What a Condensation Domain Asks of a Minibinder

A lone tryptophan sits on one flank of this site, which otherwise spreads across strands, helices and loops. The target is a condensation domain-containing protein from Methylotuvimicrobium buryatense, and the binder is a 64-residue miniprotein. All structures and binding effects described here were predicted by computation, and none was measured.

Target sequence: MAPSRNASIPLSYAQQRLWFLDQLEPDNPFYNIPVALRLTGRLDLAALTQSFAAIVNRHEILRTVFETGSDGVAVQTVRPNLAVEMEHIDLTGLEPGQDAAWQALCRQEAAKPFDLRNGPLIRARLLRLRDSAEQQDAVLLLTMHHIVR

Starting binder: DEELREAIRALREAVRELLREYARAIARGEPSELRISVEVFVDPDGGLELYEELEVVVPPPASH

Co-folded model of the target and the binder:
């Protein structure tokens, strides 16, 4: 017997506009908000992964899905068990100064459409560029859909 | 232009929240330093531009 705690609720005016535009052009990445964080120093990967999970768990909007009901009214519903994992990509084989390679991955990630019907509304991808015992060099890609605001 | 500024602001707050969670998660460990450059896409074919540099430092424990 599942609780009904995650009932559908109406969209805000701003959300309704973004939902309409997504249905009009579902593959349009214009409403993605991408950022890249260059991380250099002593990086605790487990702590970073756990921190991202904590953020996703704290903010229900990141785990919210959207649909149009049978009455034609758009609604949103929180998915309490929607998993959002940080993807790890090993680029430690690249030569130093090959920025074009990881920058191409950044552009690819920024252009990847979100599926607002199934979620999630945020993605995280960690590109590991250098991994010595004393010093790490990585790029964390974070992309959110504008509808999260 | 206003819409872009609002999106950047929202993203900056999300990044700062993540970094606070990270700092909290490593606070019980040994002193460390992590330098972070936050870079934002400026156009579809352009590269990333530096927006902000941040440093996450775990301070040494109190002297006792």
């Amino acid at each position: 017997m599942a609780p009904s705690r995650n009932a559908s609720i109406p969209l805000s005016y701003a959300q309704q506009r973004l939902w309409f535009l997504d249905q009009l052009e579902p593959d349009n990445p214009f409403y993605n908000i991408p950022v890249a964080l260059r991380l250099t120093g002593r990086l605790d990967l487990a702590a970073l992964t756990q921190s991202f999970a904590a953020i996703v768990n704290r903010h229900e909007i990141l785990r919210t899905v959207f649909e149009t009901g049978s009455d034609g009214v758009a609604v949103q519903t929180v998915r309490p068990n929607l998993a959002v994992e940080m993807e790890h990509i090993d680029l430690t084989g690249l030569e130093p100064g090959q920025d074009a390679a990881w920058q191409a991955l950044c552009r690819q990630e920024a252009a990847k459409p979100f599926d607002l019907r199934n979620g999630p509304l945020i993605r995280a991808r960690l590109l590991r560029l250098r991994d010595s015992a004393e010093q790490q060099d990585a790029v964390l890609l974070l992309t959110m859909h504008h509808i999260v605001r | 232009d206003e819409e872009l500024r609002e999106a950047i602001r929202a993203l900056r707050e999300a990044v700062r929240e993540l970094l606070r969670e990270y700092a909290r998660a490593i606070a019980r460990g040994e002193p460390s330093e992590l330098r972070i450059s936050v870079e934002v896409f400026v156009d579809p074919d352009g590269g990333l531009e530096l927006y902000e540099e941040l440093e996450v430092v775990v301070p040494p424990p109190a002297s006792h």

The starting binder laid its helix across the target and paired its first strand with the target's strand from A36 to T40. Each mutant was compared with the reference, meaning the best design so far. Changes always refer to binder residues.

Mutant 1. Y22M+E33D+L48F. Helix residue Y22 lay against target L43, D44, A47 and L48 and hydrogen-bonded to the D44 backbone. In the loops, E33 bonded to the backbone of target R42, and L48 touched target W102. The predicted effect on binding was negative. No reliable pose emerged, so losing the tyrosine's ring and hydroxyl is only a plausible cause.

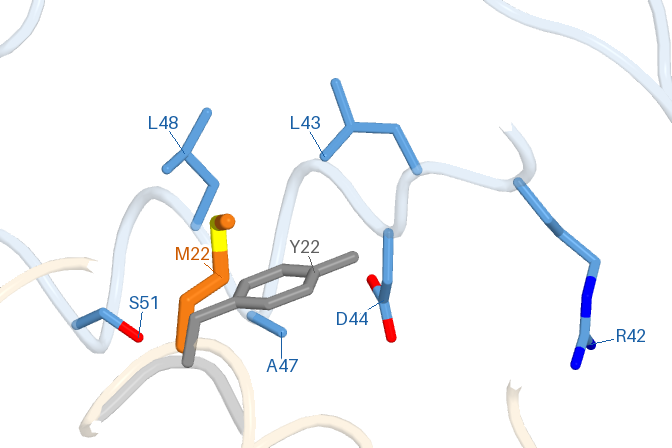
Y22M near target L43, D44, A47 and L48, with the old side chain gray, the new one orange and target residues blue. Only one of the repeated predictions is pictured each time, with dashes for its possible hydrogen bonds; only those that persist from model to model count as bonds in the text.

Mutant 2. A10L+E30R. Helix residue A10 grazed target R149, and loop residue E30 formed a salt bridge with target R42. The variant was predicted to bind about as well, and the reference stood. L10 reached R149 properly, while R30 found no lasting partner. A gain may have offset a loss, or both may have mattered little.

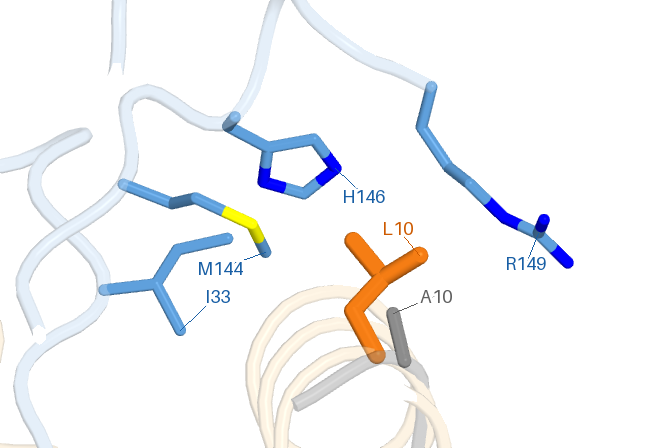
A10L beside target I33, M144, H146 and R149.

Mutant 3. E17A+I36Y+V56L. Helix residue E17 touched target I55, hydrogen-bonded to H59 and paired with R58. Strand residue I36 met target L37 and L39, while V56, on the second strand, had no steady contact. In a word, the prediction was worse. The binder could not be placed with confidence. Alanine cannot make the glutamate's polar bonds, which may have contributed.

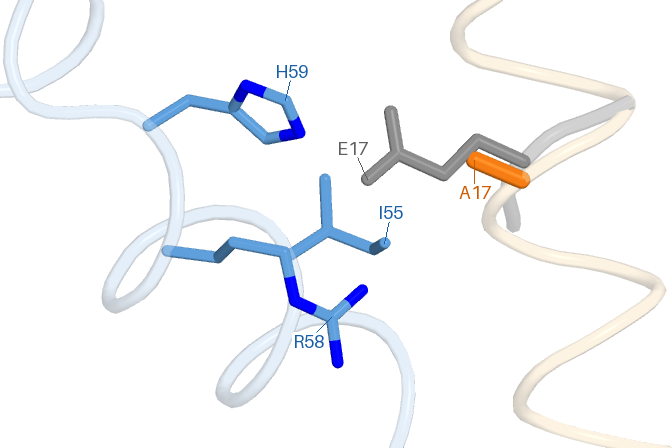
E17A facing target I55, R58 and H59.

Mutant 4. L18M+A25R. On the helix, L18 touched target S51, F52 and I55, and A25 touched target A47. The computed effect was positive, and this became the reference. M18 extended to target L140, and R25 added a hydrogen bond to target Q50. Either longer side chain could have helped by reaching new partners.

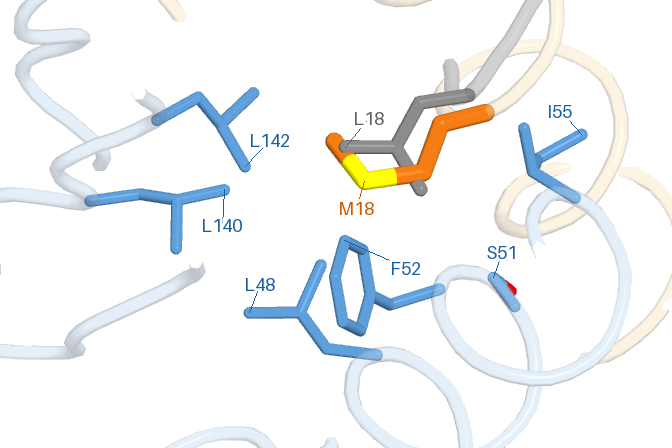
L18M among target S51, F52, I55 and L140.

Mutant 5. I8L+L11I+F41W. Helix residue I8 brushed target I33, L11 covered target I33, V35 and M144, and strand residue F41 met target P34. The mutant was expected to bind about as well and was not kept. The helix contacts persisted, as suits swaps between isomers. W41 touched target A36 and C106 and bonded to the P34 backbone, without evident benefit.

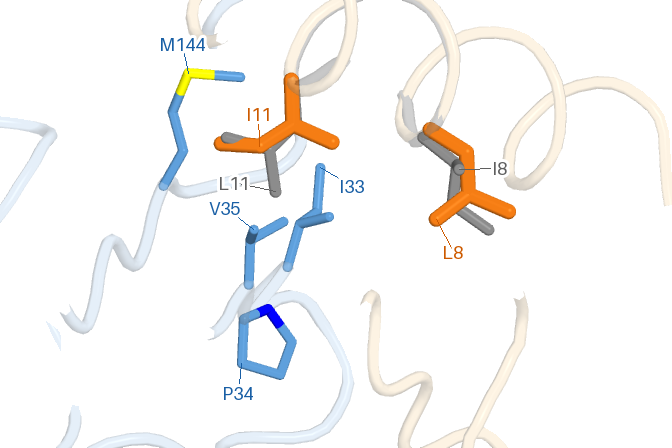
L11I and I8L near target I33, V35 and M144.

Mutant 6. S37D+D43F+L48M. Strand residue S37 bonded to the backbone of target R38. In the following loop, D43 skimmed target A110 and L48 touched target Q103. The predicted verdict was better, and all three changes were carried forward. F43 settled among target P34, V35, A36, C106, R107 and L141, while M48 met target W102, Q103 and C106. The backbone bond of D37 went to target T40. Replacing a carboxylate with a ring in a mostly nonpolar pocket is the likeliest explanation, though it was not tested alone.

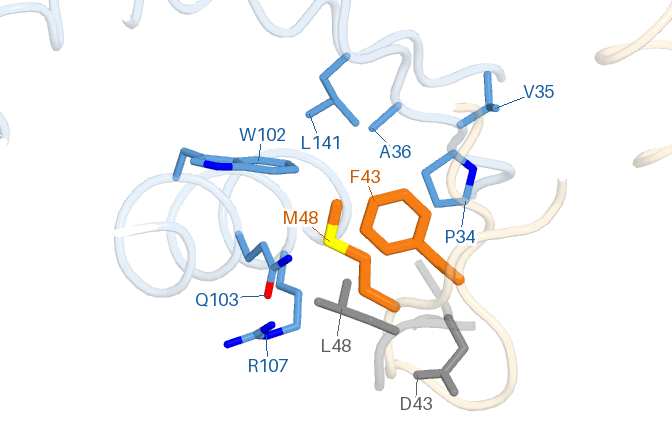
D43F and L48M with target P34, V35, A36, W102, R107 and L141.

Mutant 7. D37T+Y51D. D37 paired with the backbone of target T40, and Y51, on the second strand, had no regular partner. The modelled effect was positive, giving a new reference. Contacts were unchanged and do not explain it. Threonine favors strands much more than aspartate does, so it may have steadied the paired edge.

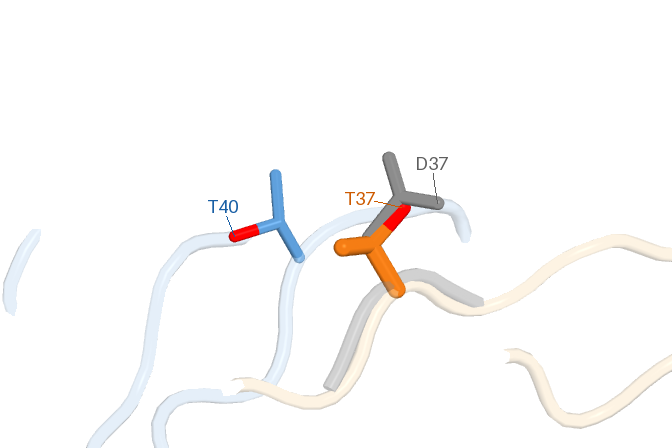
D37T opposite target T40.

Mutant 8. E13R+T37D. Helix residue E13 made no consistent contact, and T37 held the backbone bond to target T40. This variant was predicted to bind far worse. R13 found no partner, D37 bonded to target R38 instead, and the binder's V38 and E39 lost contacts. The strand pairing apparently slipped, which fits a preference for threonine, although E13R may share the blame.

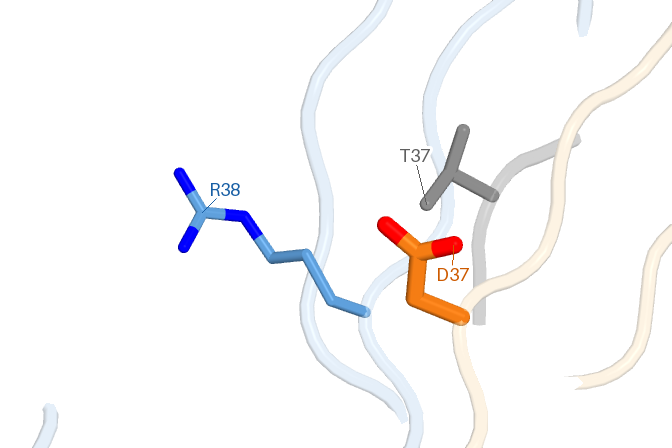
T37D near target R38, with the old binder laid onto the new pose.

Mutant 9. E3D+R25A+V40T. Helix residue E3 touched target A14, paired with R17 and bonded to H146. R25 hydrogen-bonded to target Q50, and strand residue V40 met target L37. The prediction, in short, was worse. D3 kept only the H146 bond, A25 merely grazed target A47, and T40 brought a hydroxyl next to target L37. The shortened side chains probably could not reach their polar partners.

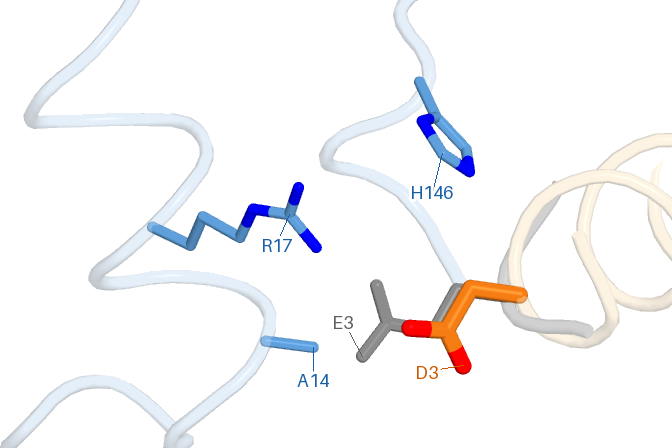
E3D near target A14, R17 and H146.

Mutant 10. G29R+L34V. G29, at the helix end, had no stable contact, and strand residue L34 brushed target R42. The predicted effect was positive, and the reference took both changes. R29 formed a salt bridge with target D44, while V34 stayed marginal. The charge pair may have helped, as may arginine's liking for helices and valine's for strands.

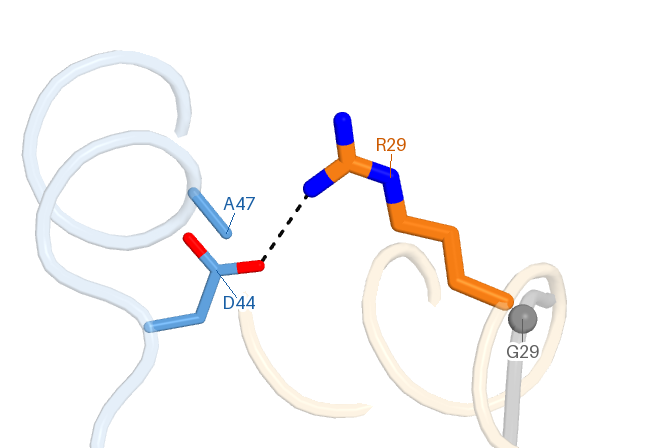
G29R beside target D44 and A47.

Mutant 11. A10I+L11R+I36Y. A10 grazed target R149, L11 covered target I33, V35 and M144, and I36 lay along target L39, G41, R42 and L43. The variant was computed to bind better and became the reference. I10 spanned target I33, M144 and R149, R11 kept only V35, and Y36 rested on target L39 and L43. Position 10 seemingly took over nonpolar surface from position 11. Y36 had also appeared in mutant 3, so it was tolerable in at least this setting.

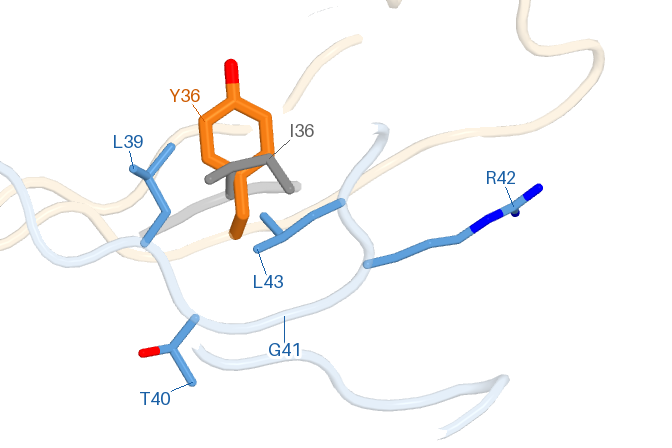
I36Y along target L39, T40, G41, R42 and L43.

Mutant 12. V15L+G46Y. Helix residue V15 touched target V35 and L37, and loop residue G46 skimmed target R107. Summed up, the prediction was far worse. L15 kept only L37, Y46 reached target F30, and the binder's A7 and I10 lost target I33. Extra bulk may have displaced the helix, or the loop may have needed glycine's flexibility.

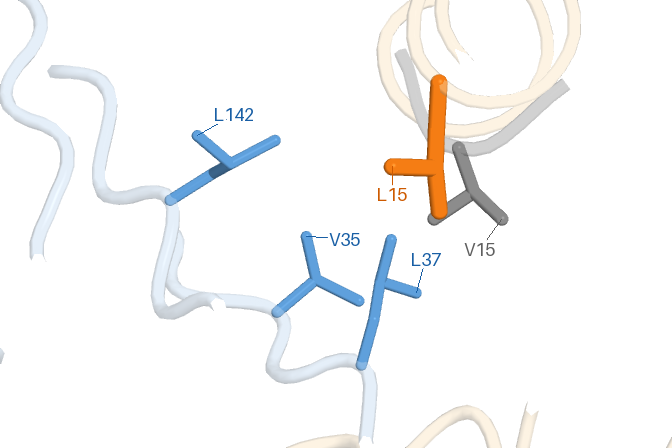
V15L near target V35, L37 and L142.

Mutant 13. E17D+F41Y. E17 engaged target I55, R58 and H59, while F41 bonded to the backbone of target A36 and touched W102. The expected effect was neutral, and neither change was kept. D17 lost the salt bridge but retained I55 and the H59 hydrogen bond. Y41 preserved its contacts and also leaned on A36. The bridge to R58 therefore looked dispensable here.

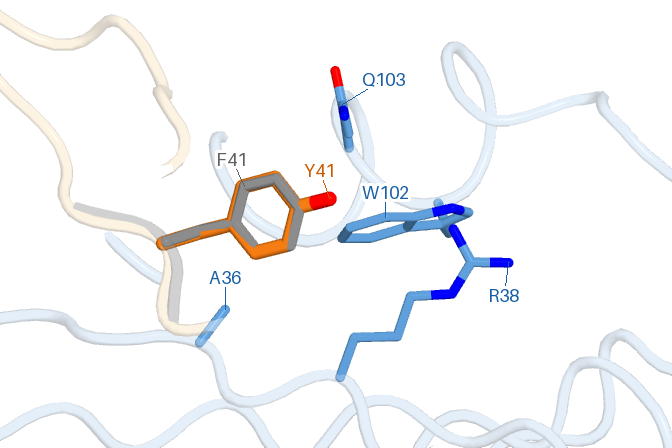
F41Y with target A36, R38, W102 and Q103.

Mutant 14. A7K+E17L+Y36R. Helix residue A7 touched target I33, E17 held target I55, R58 and H59, and Y36 covered target L39 and L43. The mutant was predicted to bind far worse. K7 added a bond to the backbone of target F30, but L17 lost its polar bonds and R36 only brushed target T40 and L43. Polarity seemed misplaced both ways, with leucine facing polar groups and arginine facing leucines.

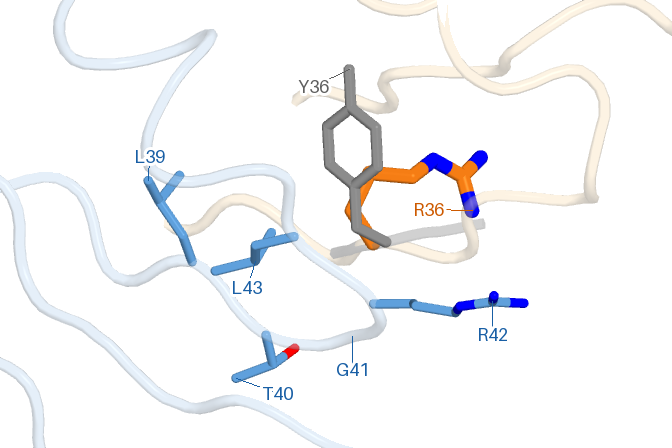
Y36R beside target L39, T40, R42 and L43.

Mutant 15. R29L+E39Q. R29 by now hydrogen-bonded to target Q50, and strand residue E39 paired with the backbone of target R38. The one-word prediction was neutral, so the reference stood. L29 made only glancing contact with target D44 and A47, suggesting that arginine was not essential. Q39 kept the backbone bond, which needs no side-chain charge.

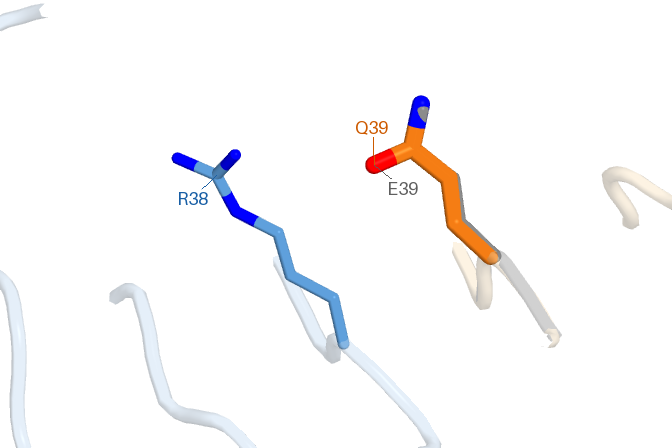
E39Q opposite target R38.

Mutant 16. R25H+Y36F+F43R. R25 touched target A47 and Q50, Y36 touched target L39 and L43, and F43 filled the pocket between target P34 and A110. The computed effect was strongly negative. The pose shifted, H25 lost Q50, F36 lost L43, and R43 held on to nothing. Emptying the pocket was probably the main cost, since arginine suits neither its nonpolar lining nor target R107.

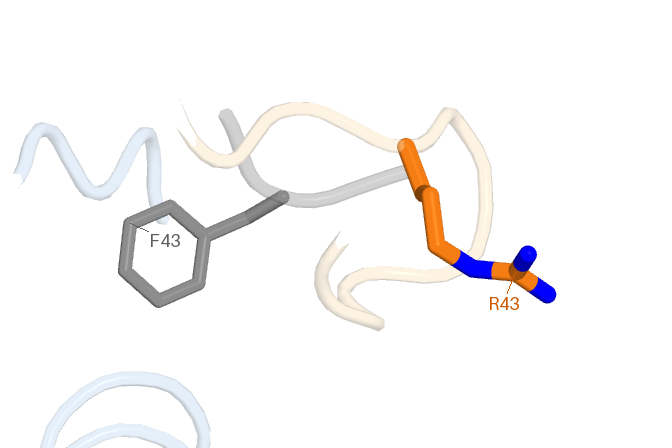
F43R, with the old binder laid onto the new pose and no target residue close enough to draw.

Mutant 17. R11I+T37S+M48R. R11 touched target V35, T37 bonded to target T40, and M48 lay against target W102, Q103, C106 and R107. The variant was modelled as binding far worse. I11 gained target I33 and M144, but S37 lost its backbone bond and R48 lost all steady contact. Weaker strand pairing and a positive charge near target R107 are both plausible causes.

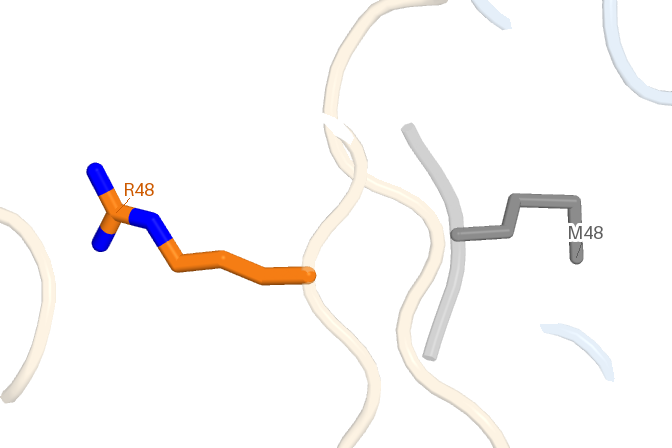
M48R, with the old binder laid onto the new pose and no target residue near enough to show.

Mutant 18. V15M+E17Y+V34D. V15 touched target V35 and L37, E17 engaged target I55, R58 and H59, and V34 met target R42. In a word, the forecast was worse. M15 lost V35, as leucine had, and Y17 traded the salt bridge for a hydrogen bond. D34 paired with R42, but the binder's E30 lost its own bridge there. The new charge pair thus seems only to have replaced an old one.

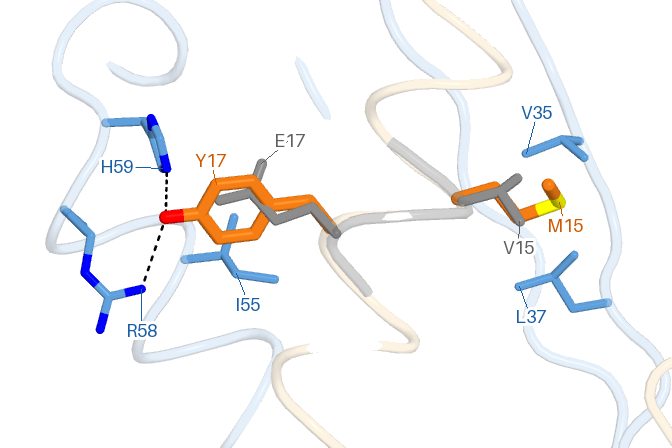
E17Y and V15M with target V35, L37, I55, R58 and H59.

Mutant 19. R9E+M18A. Helix residue R9 had no lasting contact, while M18 sat among target L48, S51, F52, I55, L140 and L142. The predicted effect was neutral, and the reference stayed. E9 found no partner, and A18 only skimmed S51, I55 and L142. The contacts do not explain this tolerance, which cautions against crediting methionine for mutant 4.

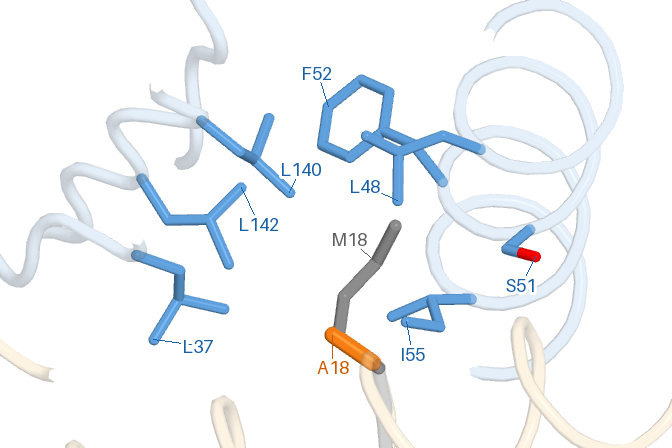
M18A among target L48, S51, F52, I55, L140 and L142.

The best design was mutant 11, which inherited the changes of mutants 4, 6, 7 and 10. It was predicted to bind far better than the start, with a confidently modelled interface.

Final binder: DEELREAIRIRREAVREMLREYARRIARREPSEVRYTVEVFVFPDGGMELDEELEVVVPPPASH

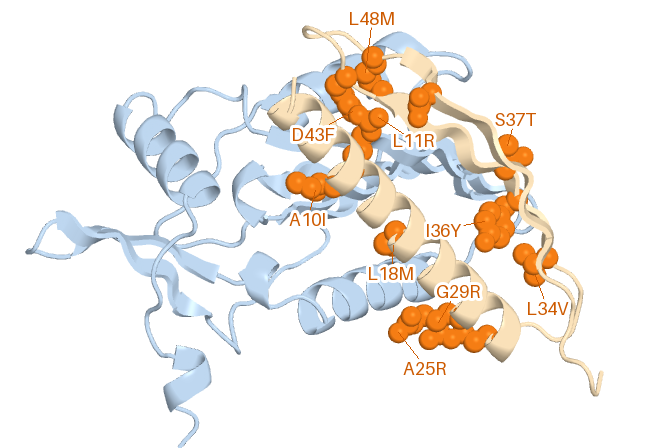
The whole final complex, with the target pale blue, the binder pale orange and side chains that differ from the start as orange spheres.

Because changes came in groups, the preferences at single positions remain inferences. The predictions favored a strand paired with the target's backbone, with threonine at binder position 37 and tyrosine at 36 over target L39 and L43. In the following loop, they favored phenylalanine at 43 in the nonpolar pocket and methionine at 48 against target W102.

Along the binder's helix, they favored isoleucine at 10 over target I33 and M144, compact valine at 15, a carboxylate at 17 near target H59, tyrosine at 22, and arginine at 25 reaching target Q50. Positions 18, 29, 39 and 41 appeared more forgiving. The predictions argued against arginine at 36, 43 or 48, aspartate or serine at 37, larger side chains at 15, and purely nonpolar ones at 17.